# Mutating an antibody Fv against a DUF4250 protein

The target is a DUF4250 domain-containing protein from Aeromonadaceae.

Target sequence: MDRAQLERMDTHMVLSILNEKLRIECDSLDALLSRYELDRGWLSARMAQIGYRYDSQSNQFRAA

Starting Fv, numbered sequentially along each chain: VH: QITLKESGPTLVKPTQTLTLTCTFSGFSVTSSGFRASWIRQPPGKALEWLALIRSSDNQNNNPSLKSRLTVTKDTSKNQVVLTMTNMDPVDTATYYCARLTQLGYFDYWGQGTLVTVSS VL: DIQMTQSPSSLSTSVGDRVTITCRASQGINDYLAWYQQKPGKAPKLLIYEASELASGVASRFSGSGSGTDFTFTISSLQPEDVATYFCQQSYSDTYTFGQGTKLEIK

A model of the two together, with the target as the first chain:
Amino acid sequence: MDRAQLERMDTHMVLSILNEKLRIECDSLDALLSRYELDRGWLSARMAQIGYRYDSQSNQFRAA
Amino acid sequence: QITLKESGPTLVKPTQTLTLTCTFSGFSVTSSGFRASWIRQPPGKALEWLALIRSSDNQNNNPSLKSRLTVTKDTSKNQVVLTMTNMDPVDTATYYCARLTQLGYFDYWGQGTLVTVSS
Amino acid sequence: DIQMTQSPSSLSTSVGDRVTITCRASQGINDYLAWYQQKPGKAPKLLIYEASELASGVASRFSGSGSGTDFTFTISSLQPEDVATYFCQQSYSDTYTFGQGTKLEIK
Repeated sequence: MDRAQLERMDTHMVLSILNEKLRIECDSLDALLSRYELDRGWLSARMAQIGYRYDSQSNQFRAA
Repeated sequence: QITLKESGPTLVKPTQTLTLTCTFSGFSVTSSGFRASWIRQPPGKALEWLALIRSSDNQNNNPSLKSRLTVTKDTSKNQVVLTMTNMDPVDTATYYCARLTQLGYFDYWGQGTLVTVSS
Repeated sequence: DIQMTQSPSSLSTSVGDRVTITCRASQGINDYLAWYQQKPGKAPKLLIYEASELASGVASRFSGSGSGTDFTFTISSLQPEDVATYFCQQSYSDTYTFGQGTKLEIK
């Protein structure tokens, strides 16, 4: 998984993949960003397009 | 010690293409996590972010300037290059290169170079 | 784009005074905000990131607070070398935007 692959995906599919990684592989947003070499600004803007924000208490992107 | 230095012309005529170079010392443009941006500041005005390039040559440009901007790397010279087409007097500004962190903050800046666009 | 609005646009105060500058975002940006200092003719210098975290080597008289849309930058006791323009920057989106700046002078 890299940025180029995510850019080509539907944004709801990106959400599903990111939340799966946060459930299974990464215990924080920072860990996810580091592991997959993603920019926080890019990811936040992409999720905001569908009304989602990272919630640190659930370690998930959730509807805002 | 990490330093950045901008170089290029100080005077450009309207409609010409501007090419600016940022030379990195103390850090490689091929390093994992490398991110660089170009940012400009018209005299007495706010900073405006222009573009970002990463170690993988992926770039992201300010949408308001979209087709005018190209950012590339010259890895043999440890440089990042900005190209901006169709220059106009309103583009007169000090142009900075800066290193961007993964969280989106600019932690190292070049000294800047003033580019004047005038007939 | 996310608009960043600073207040005041300028202020003049005395050495030793407490200085407060505010920044407001046009939408929620969590705590994804930085403060920079720019002296005349110089490049900006990062002072605060993540709204309240002091950058390496920055004096402890500088501080920041806030989240969401309203943010505050404070100099606890103004020093002569603090004469500069200060501005905020949001890192919530990848179209990074800056406040218009606050020019700080000494009486």

All structures and binding outcomes described here are computed predictions, not laboratory measurements.

## 1. Light-chain Y96E

The CDR-L3 mutant Y96E underperforms the starting design in silico. Light-chain Tyr96 only grazes target Gly41, and the mutant cannot be placed confidently on the target. So slight a contact does not explain the result. The starting Fv remains the working design, against which the next mutant is compared.

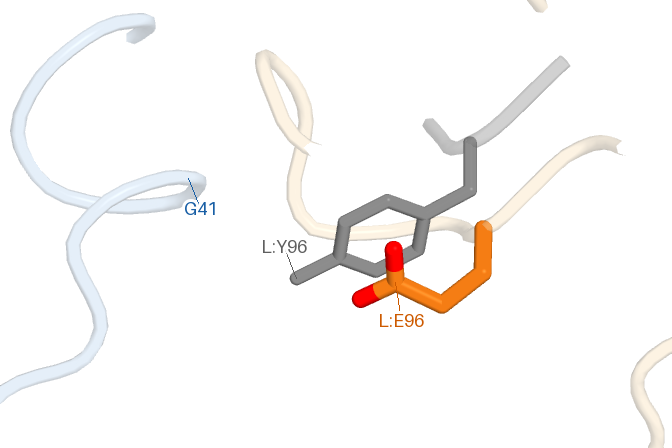
Light-chain Y96E beside target Gly41, with the old side chain in gray, the new one in orange and the target in blue. Only one of the repeated predictions is pictured each time, with dashes for its possible hydrogen bonds; only those that persist from model to model count as bonds in the text.

## 2. Heavy-chain R54W

R54W, in CDR-H2, is predicted to be neutral and is not kept. Heavy-chain Arg54 forms a salt bridge with target Asp39 but also lies against the like-charged target Arg3. Tryptophan rests instead on target Glu37 and Leu38. The pose shifts, adding hydrogen bonds to target Ser34 and Glu37 while heavy-chain Gln102 loses its hold on target Leu33. These gains and losses may cancel.

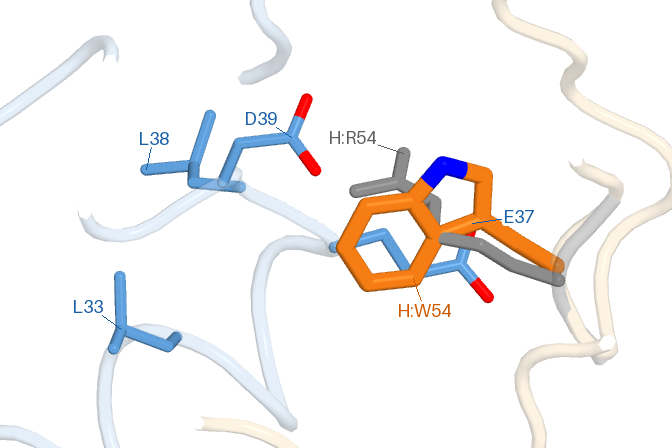
Heavy-chain R54W with target Leu33, Glu37, Leu38 and Asp39, the old binder superimposed on the new pose.

## 3. Light-chain S91Y

With S91Y in CDR-L3, the Fv is predicted to bind more weakly, so serine stays. Light-chain Ser91 hydrogen-bonds to target Arg40. A bulky ring may crowd that arginine, although the mutant yields no reliable pose to confirm this.

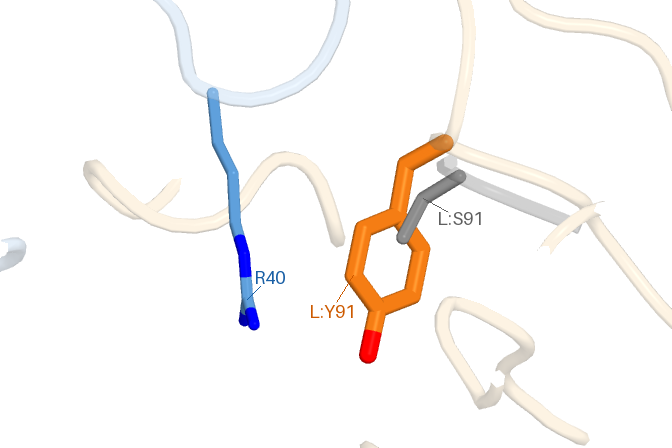
Light-chain S91Y beside target Arg40.

## 4. Light-chain E50R

The CDR-L2 mutation E50R is predicted to be deleterious and is discarded. Light-chain Glu50 forms a salt bridge with target Arg40. The mutant's placement is uncertain, but reversing the charge plausibly turns attraction into repulsion.

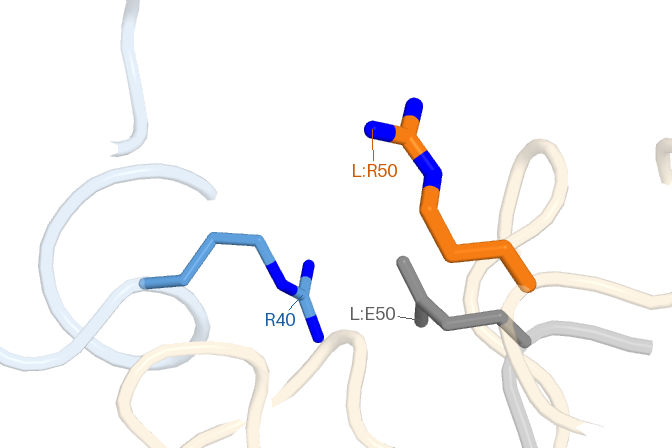
Light-chain E50R beside target Arg40.

## 5. Heavy-chain Q102S

Q102S, in CDR-H3, performs about as well as the working design in silico. Heavy-chain Gln102 lies against target Leu33, hydrogen-bonds to the backbone of target Leu33 and Leu38, and pairs its own backbone with that of target Arg40. Serine still touches Leu33 and bonds to target Asp30, while heavy-chain Arg35 takes over the bonds to Leu33 and Leu38. That handover may compensate for the shorter side chain. Glutamine is retained.

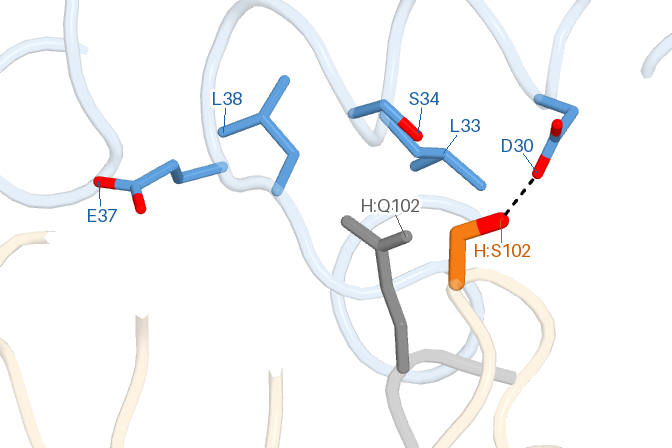
Heavy-chain Q102S with target Asp30, Leu33, Ser34, Glu37 and Leu38.

## 6. Heavy-chain L103D

The CDR-H3 mutant L103D is predicted to bind more tightly and becomes the working design. Heavy-chain Leu103 rests against target Arg40 and hydrogen-bonds to it through the backbone. Aspartate keeps the packing and forms a salt bridge with the arginine, which appears to outweigh the nearby negative charge of target Asp30.

Neighbouring contacts also rearrange. Heavy-chain Gln102 moves its hydrogen bonds from the backbone of target Leu33 and Leu38 to that of Asp30 and Ser34, and heavy-chain Arg35 picks up the Leu38 backbone.

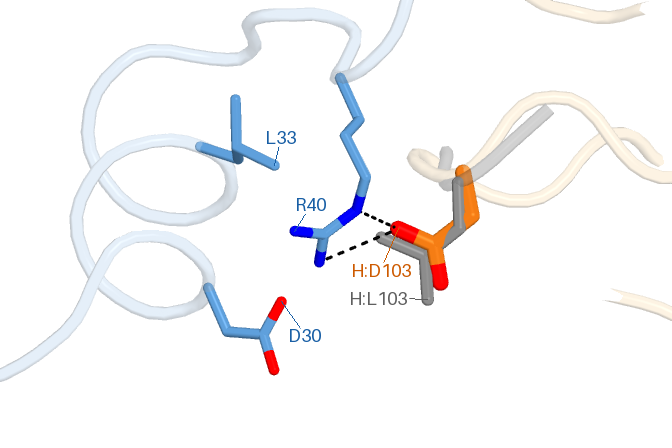
Heavy-chain L103D with target Asp30, Leu33 and Arg40.

## 7. Heavy-chain S55R + light-chain Y32E

S55R + Y32E, in CDR-H2 and CDR-L1, underperforms in silico, and neither mutation is kept. Heavy-chain residue 55 holds a backbone hydrogen bond to target Glu37 either way. Light-chain Tyr32 covers target Arg40, Gly41 and Ser44 and hydrogen-bonds to the last. Glutamate keeps the Gly41 contact, gives up Ser44 and forms a salt bridge with Arg40, as does light-chain Glu50 in this mutant. Extra salt bridges thus do not guarantee a better prediction, although neither mutation can be blamed alone.

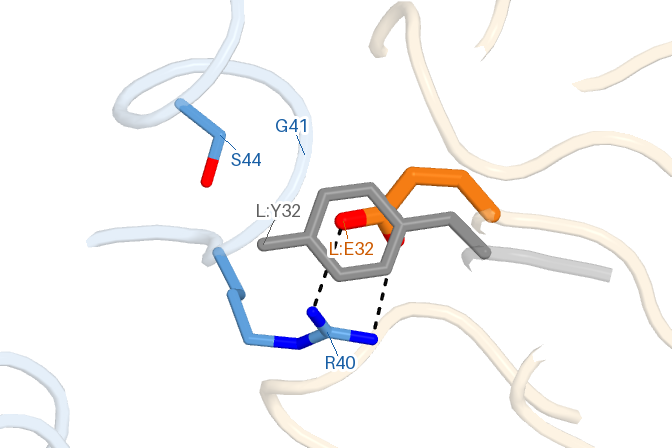
Light-chain Y32E with target Arg40, Gly41 and Ser44.

## 8. Heavy-chain R54F + light-chain S91T

The combination R54F + S91T is predicted to be deleterious and is set aside. Heavy-chain Phe54 lies against target Glu37, as arginine does in the working design, but cannot form the salt bridge with target Asp39. Light-chain residue 91 only brushes target Gly41 as either serine or threonine. Hydrogen bonds appear elsewhere, while light-chain Tyr32 stops packing against target Ser44. The missing salt bridge is a plausible cause, but this mutant does not isolate it.

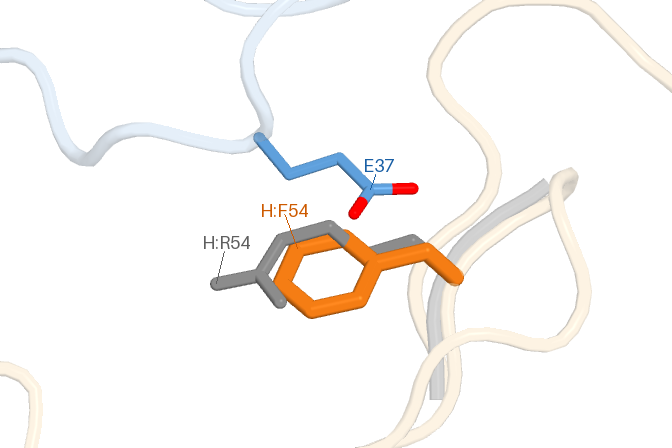
Heavy-chain R54F beside target Glu37, the old binder superimposed on the new pose.

## 9. Heavy-chain Q102S

Q102S, now made alongside heavy-chain Asp103, is predicted to bind far more weakly and is rejected. No dependable pose emerges. In the working design, heavy-chain Gln102 reaches the backbone of target Asp30 and Ser34, a span that serine is probably too short to cover. The same mutation is neutral in mutant 5, so tolerance at this position depends on its neighbour.

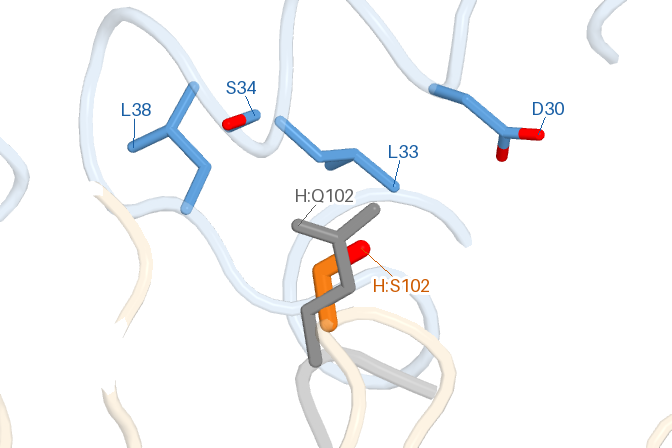
Heavy-chain Q102S with target Asp30, Leu33, Ser34 and Leu38.

## 10. Heavy-chain R54N

R54N underperforms by a wide margin in silico, so arginine stays. The mutation removes the side chain that pairs with target Asp39 and leans on target Glu37, and the complex is no longer modelled with confidence. Asparagine may suffer from having neither the charge of arginine nor the broad packing surface of tryptophan, which the starting design tolerates.

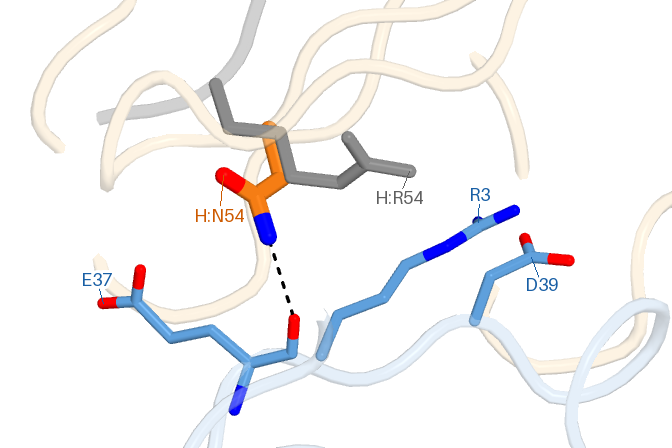
Heavy-chain R54N with target Arg3, Glu37 and Asp39.

## 11. Light-chain Y32L

Y32L, in CDR-L1, is predicted to be beneficial and joins the working design. Where light-chain Tyr32 touches target Arg40, Gly41 and Ser44, leucine touches only Arg40. The hydrogen bond to Ser44 disappears, and heavy-chain Asp103 no longer packs against Arg40. These losses do not explain the improvement, though a smaller nonpolar side chain may fit more easily beside the target loop.

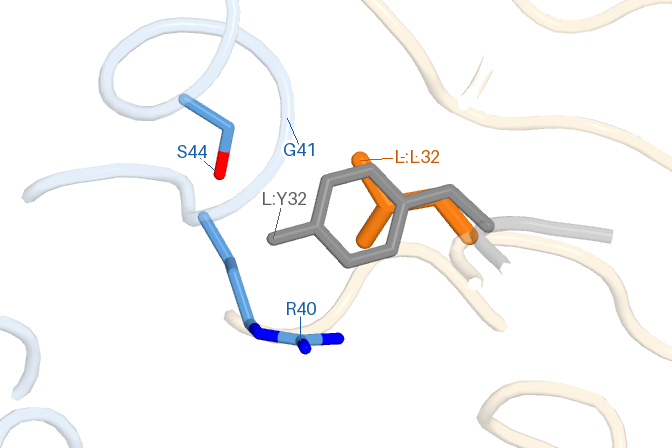
Light-chain Y32L with target Arg40, Gly41 and Ser44.

## 12. Heavy-chain S55D

The CDR-H2 mutation S55D is predicted to be strongly deleterious and is dropped. Heavy-chain Ser55 hydrogen-bonds to target Glu37. Aspartate would replace a hydrogen-bond donor with a negative charge beside that carboxylate. Repulsion is a reasonable inference, although the mutant has no trustworthy pose.

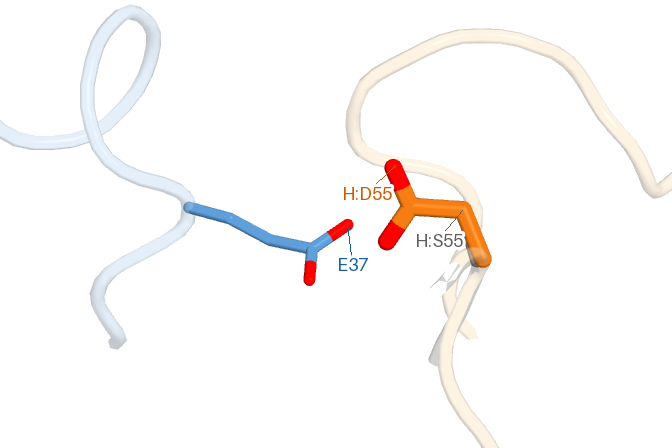
Heavy-chain S55D beside target Glu37, the mutant superimposed on the earlier design's pose.

## 13. Light-chain N30I

The CDR-L1 mutant N30I outperforms the working design in silico and replaces it. Light-chain Asn30 hydrogen-bonds to target Arg53, whereas isoleucine sits against Ser44 in a target helix. Light-chain Leu32 moves from target Arg40 to Gly41, and heavy-chain Asp103 regains its packing against Arg40. The new packing may be worth more here than a hydrogen bond for which water can compete.

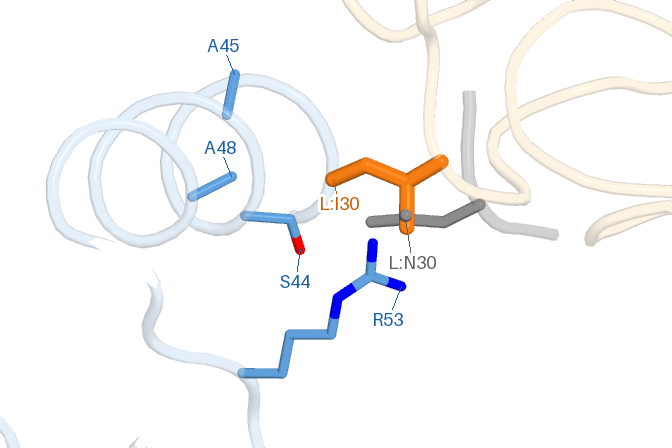
Light-chain N30I with target Ser44, Ala45, Ala48 and Arg53.

## 14. Heavy-chain S56R

S56R, in CDR-H2, leaves predicted binding essentially unchanged and is not adopted. Heavy-chain Ser56 hydrogen-bonds to target Glu37 through both backbone and side chain, and arginine substitutes a salt bridge. Heavy-chain Ser32 and Gly33 gain bonds to the same glutamate, while heavy-chain Arg54 stops packing against it. The two ways of holding Glu37 seem comparable.

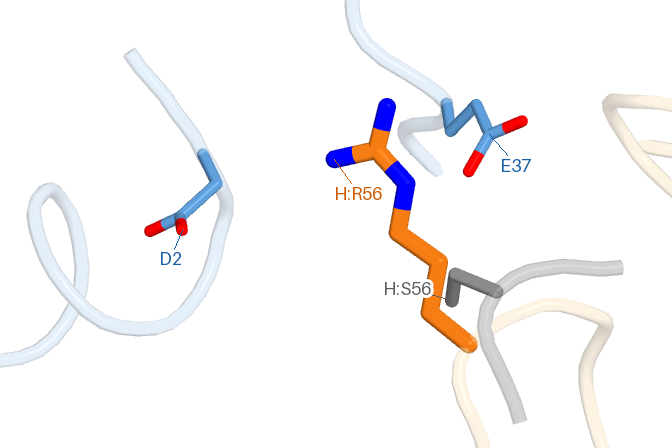
Heavy-chain S56R with target Asp2 and Glu37.

## 15. Heavy-chain S55A + light-chain S93G

With S55A + S93G, in CDR-H2 and CDR-L3, the Fv is predicted to bind more tightly, and both mutations are carried forward. Heavy-chain Ser55 now only skims target Glu37, whereas alanine bonds to it through the backbone. Light-chain Ser93 has no consistent target contact, but glycine makes backbone-to-backbone hydrogen bonds with target Gly41 and Trp42, perhaps because it lets the loop bend closer. Light-chain Leu32 returns to target Arg40, and light-chain Ile30 eases away from target Ser44. The benefit cannot be assigned to either mutation alone.

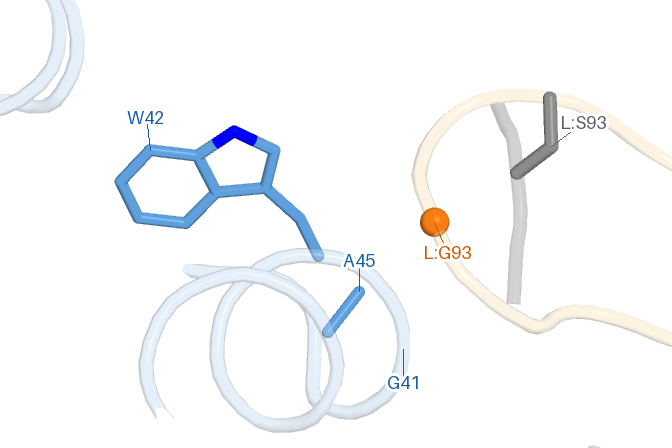
Light-chain S93G with target Gly41, Trp42 and Ala45.

## 16. Heavy-chain D103L + light-chain I30N

D103L + I30N, which restores two starting residues, is predicted to be neutral, and the working design stands. Heavy-chain Leu103 exchanges the salt bridge with target Arg40 for packing and removes the like charge near target Asp30. Light-chain Asn30 trades a marginal contact with target Ser44 for a hydrogen bond to target Arg53. The two effects may offset each other, or the intervening mutations may have made both positions less important.

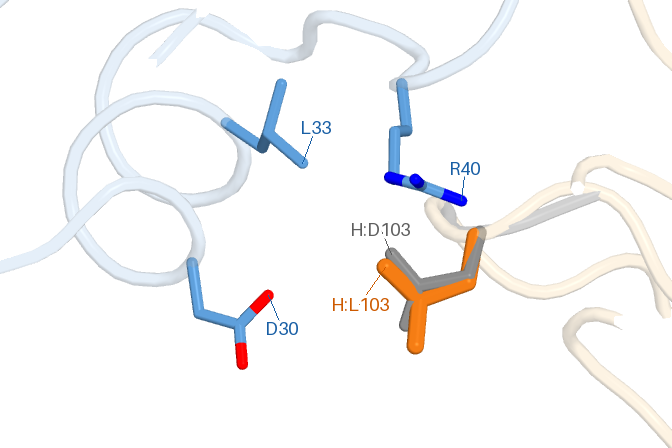
Heavy-chain D103L with target Asp30, Leu33 and Arg40.

## What the target wants from a binder

The best design is mutant 15, which far outperforms the start in silico. It carries heavy-chain S55A + L103D and light-chain N30I + Y32L + S93G, and its interface is modelled with confidence.

Final sequence: VH: QITLKESGPTLVKPTQTLTLTCTFSGFSVTSSGFRASWIRQPPGKALEWLALIRASDNQNNNPSLKSRLTVTKDTSKNQVVLTMTNMDPVDTATYYCARLTQDGYFDYWGQGTLVTVSS VL: DIQMTQSPSSLSTSVGDRVTITCRASQGIIDLLAWYQQKPGKAPKLLIYEASELASGVASRFSGSGSGTDFTFTISSLQPEDVATYFCQQSYGDTYTFGQGTKLEIK

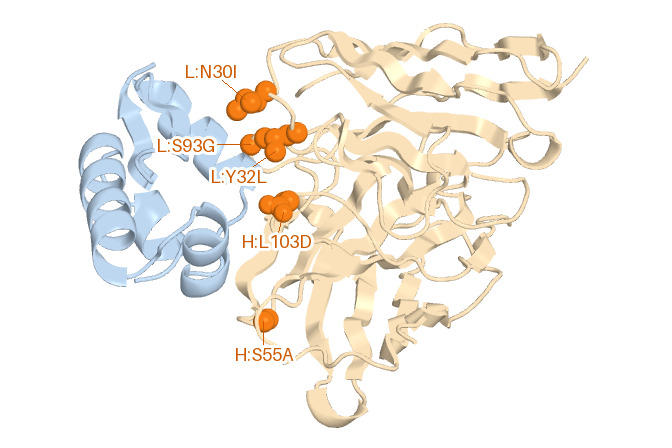
The final complex, with the target in pale blue, the binder in pale orange and side chains that differ from the start as orange spheres.

The predictions favor a binder that grips the target loop from Glu37 to Asp39 and the helices on either side. Heavy-chain Arg35 and Arg54 supply positive charges for target Asp39, while small, uncharged heavy-chain Ala55 and Ser56 hydrogen-bond to target Glu37. Heavy-chain Gln102 provides a long polar side chain that reaches the backbone of target Asp30 and Ser34.

Around target Arg40, the favored pairing is acidic heavy-chain Asp103 and aliphatic light-chain Leu32, although heavy-chain Leu103 does about as well in the final setting when accompanied by light-chain Asn30. Further along that helix, light-chain Gly93 pairs with the backbone of target Gly41 and Trp42, and aromatic light-chain Tyr92 rests on target Ala45.

On the heavy chain, the predictions most strongly disfavor aspartate at 55, asparagine at 54, and serine at 102 when Asp103 is present. On the light chain, they disfavor arginine at 50, tyrosine at 91 and glutamate at 96, at least in the starting design.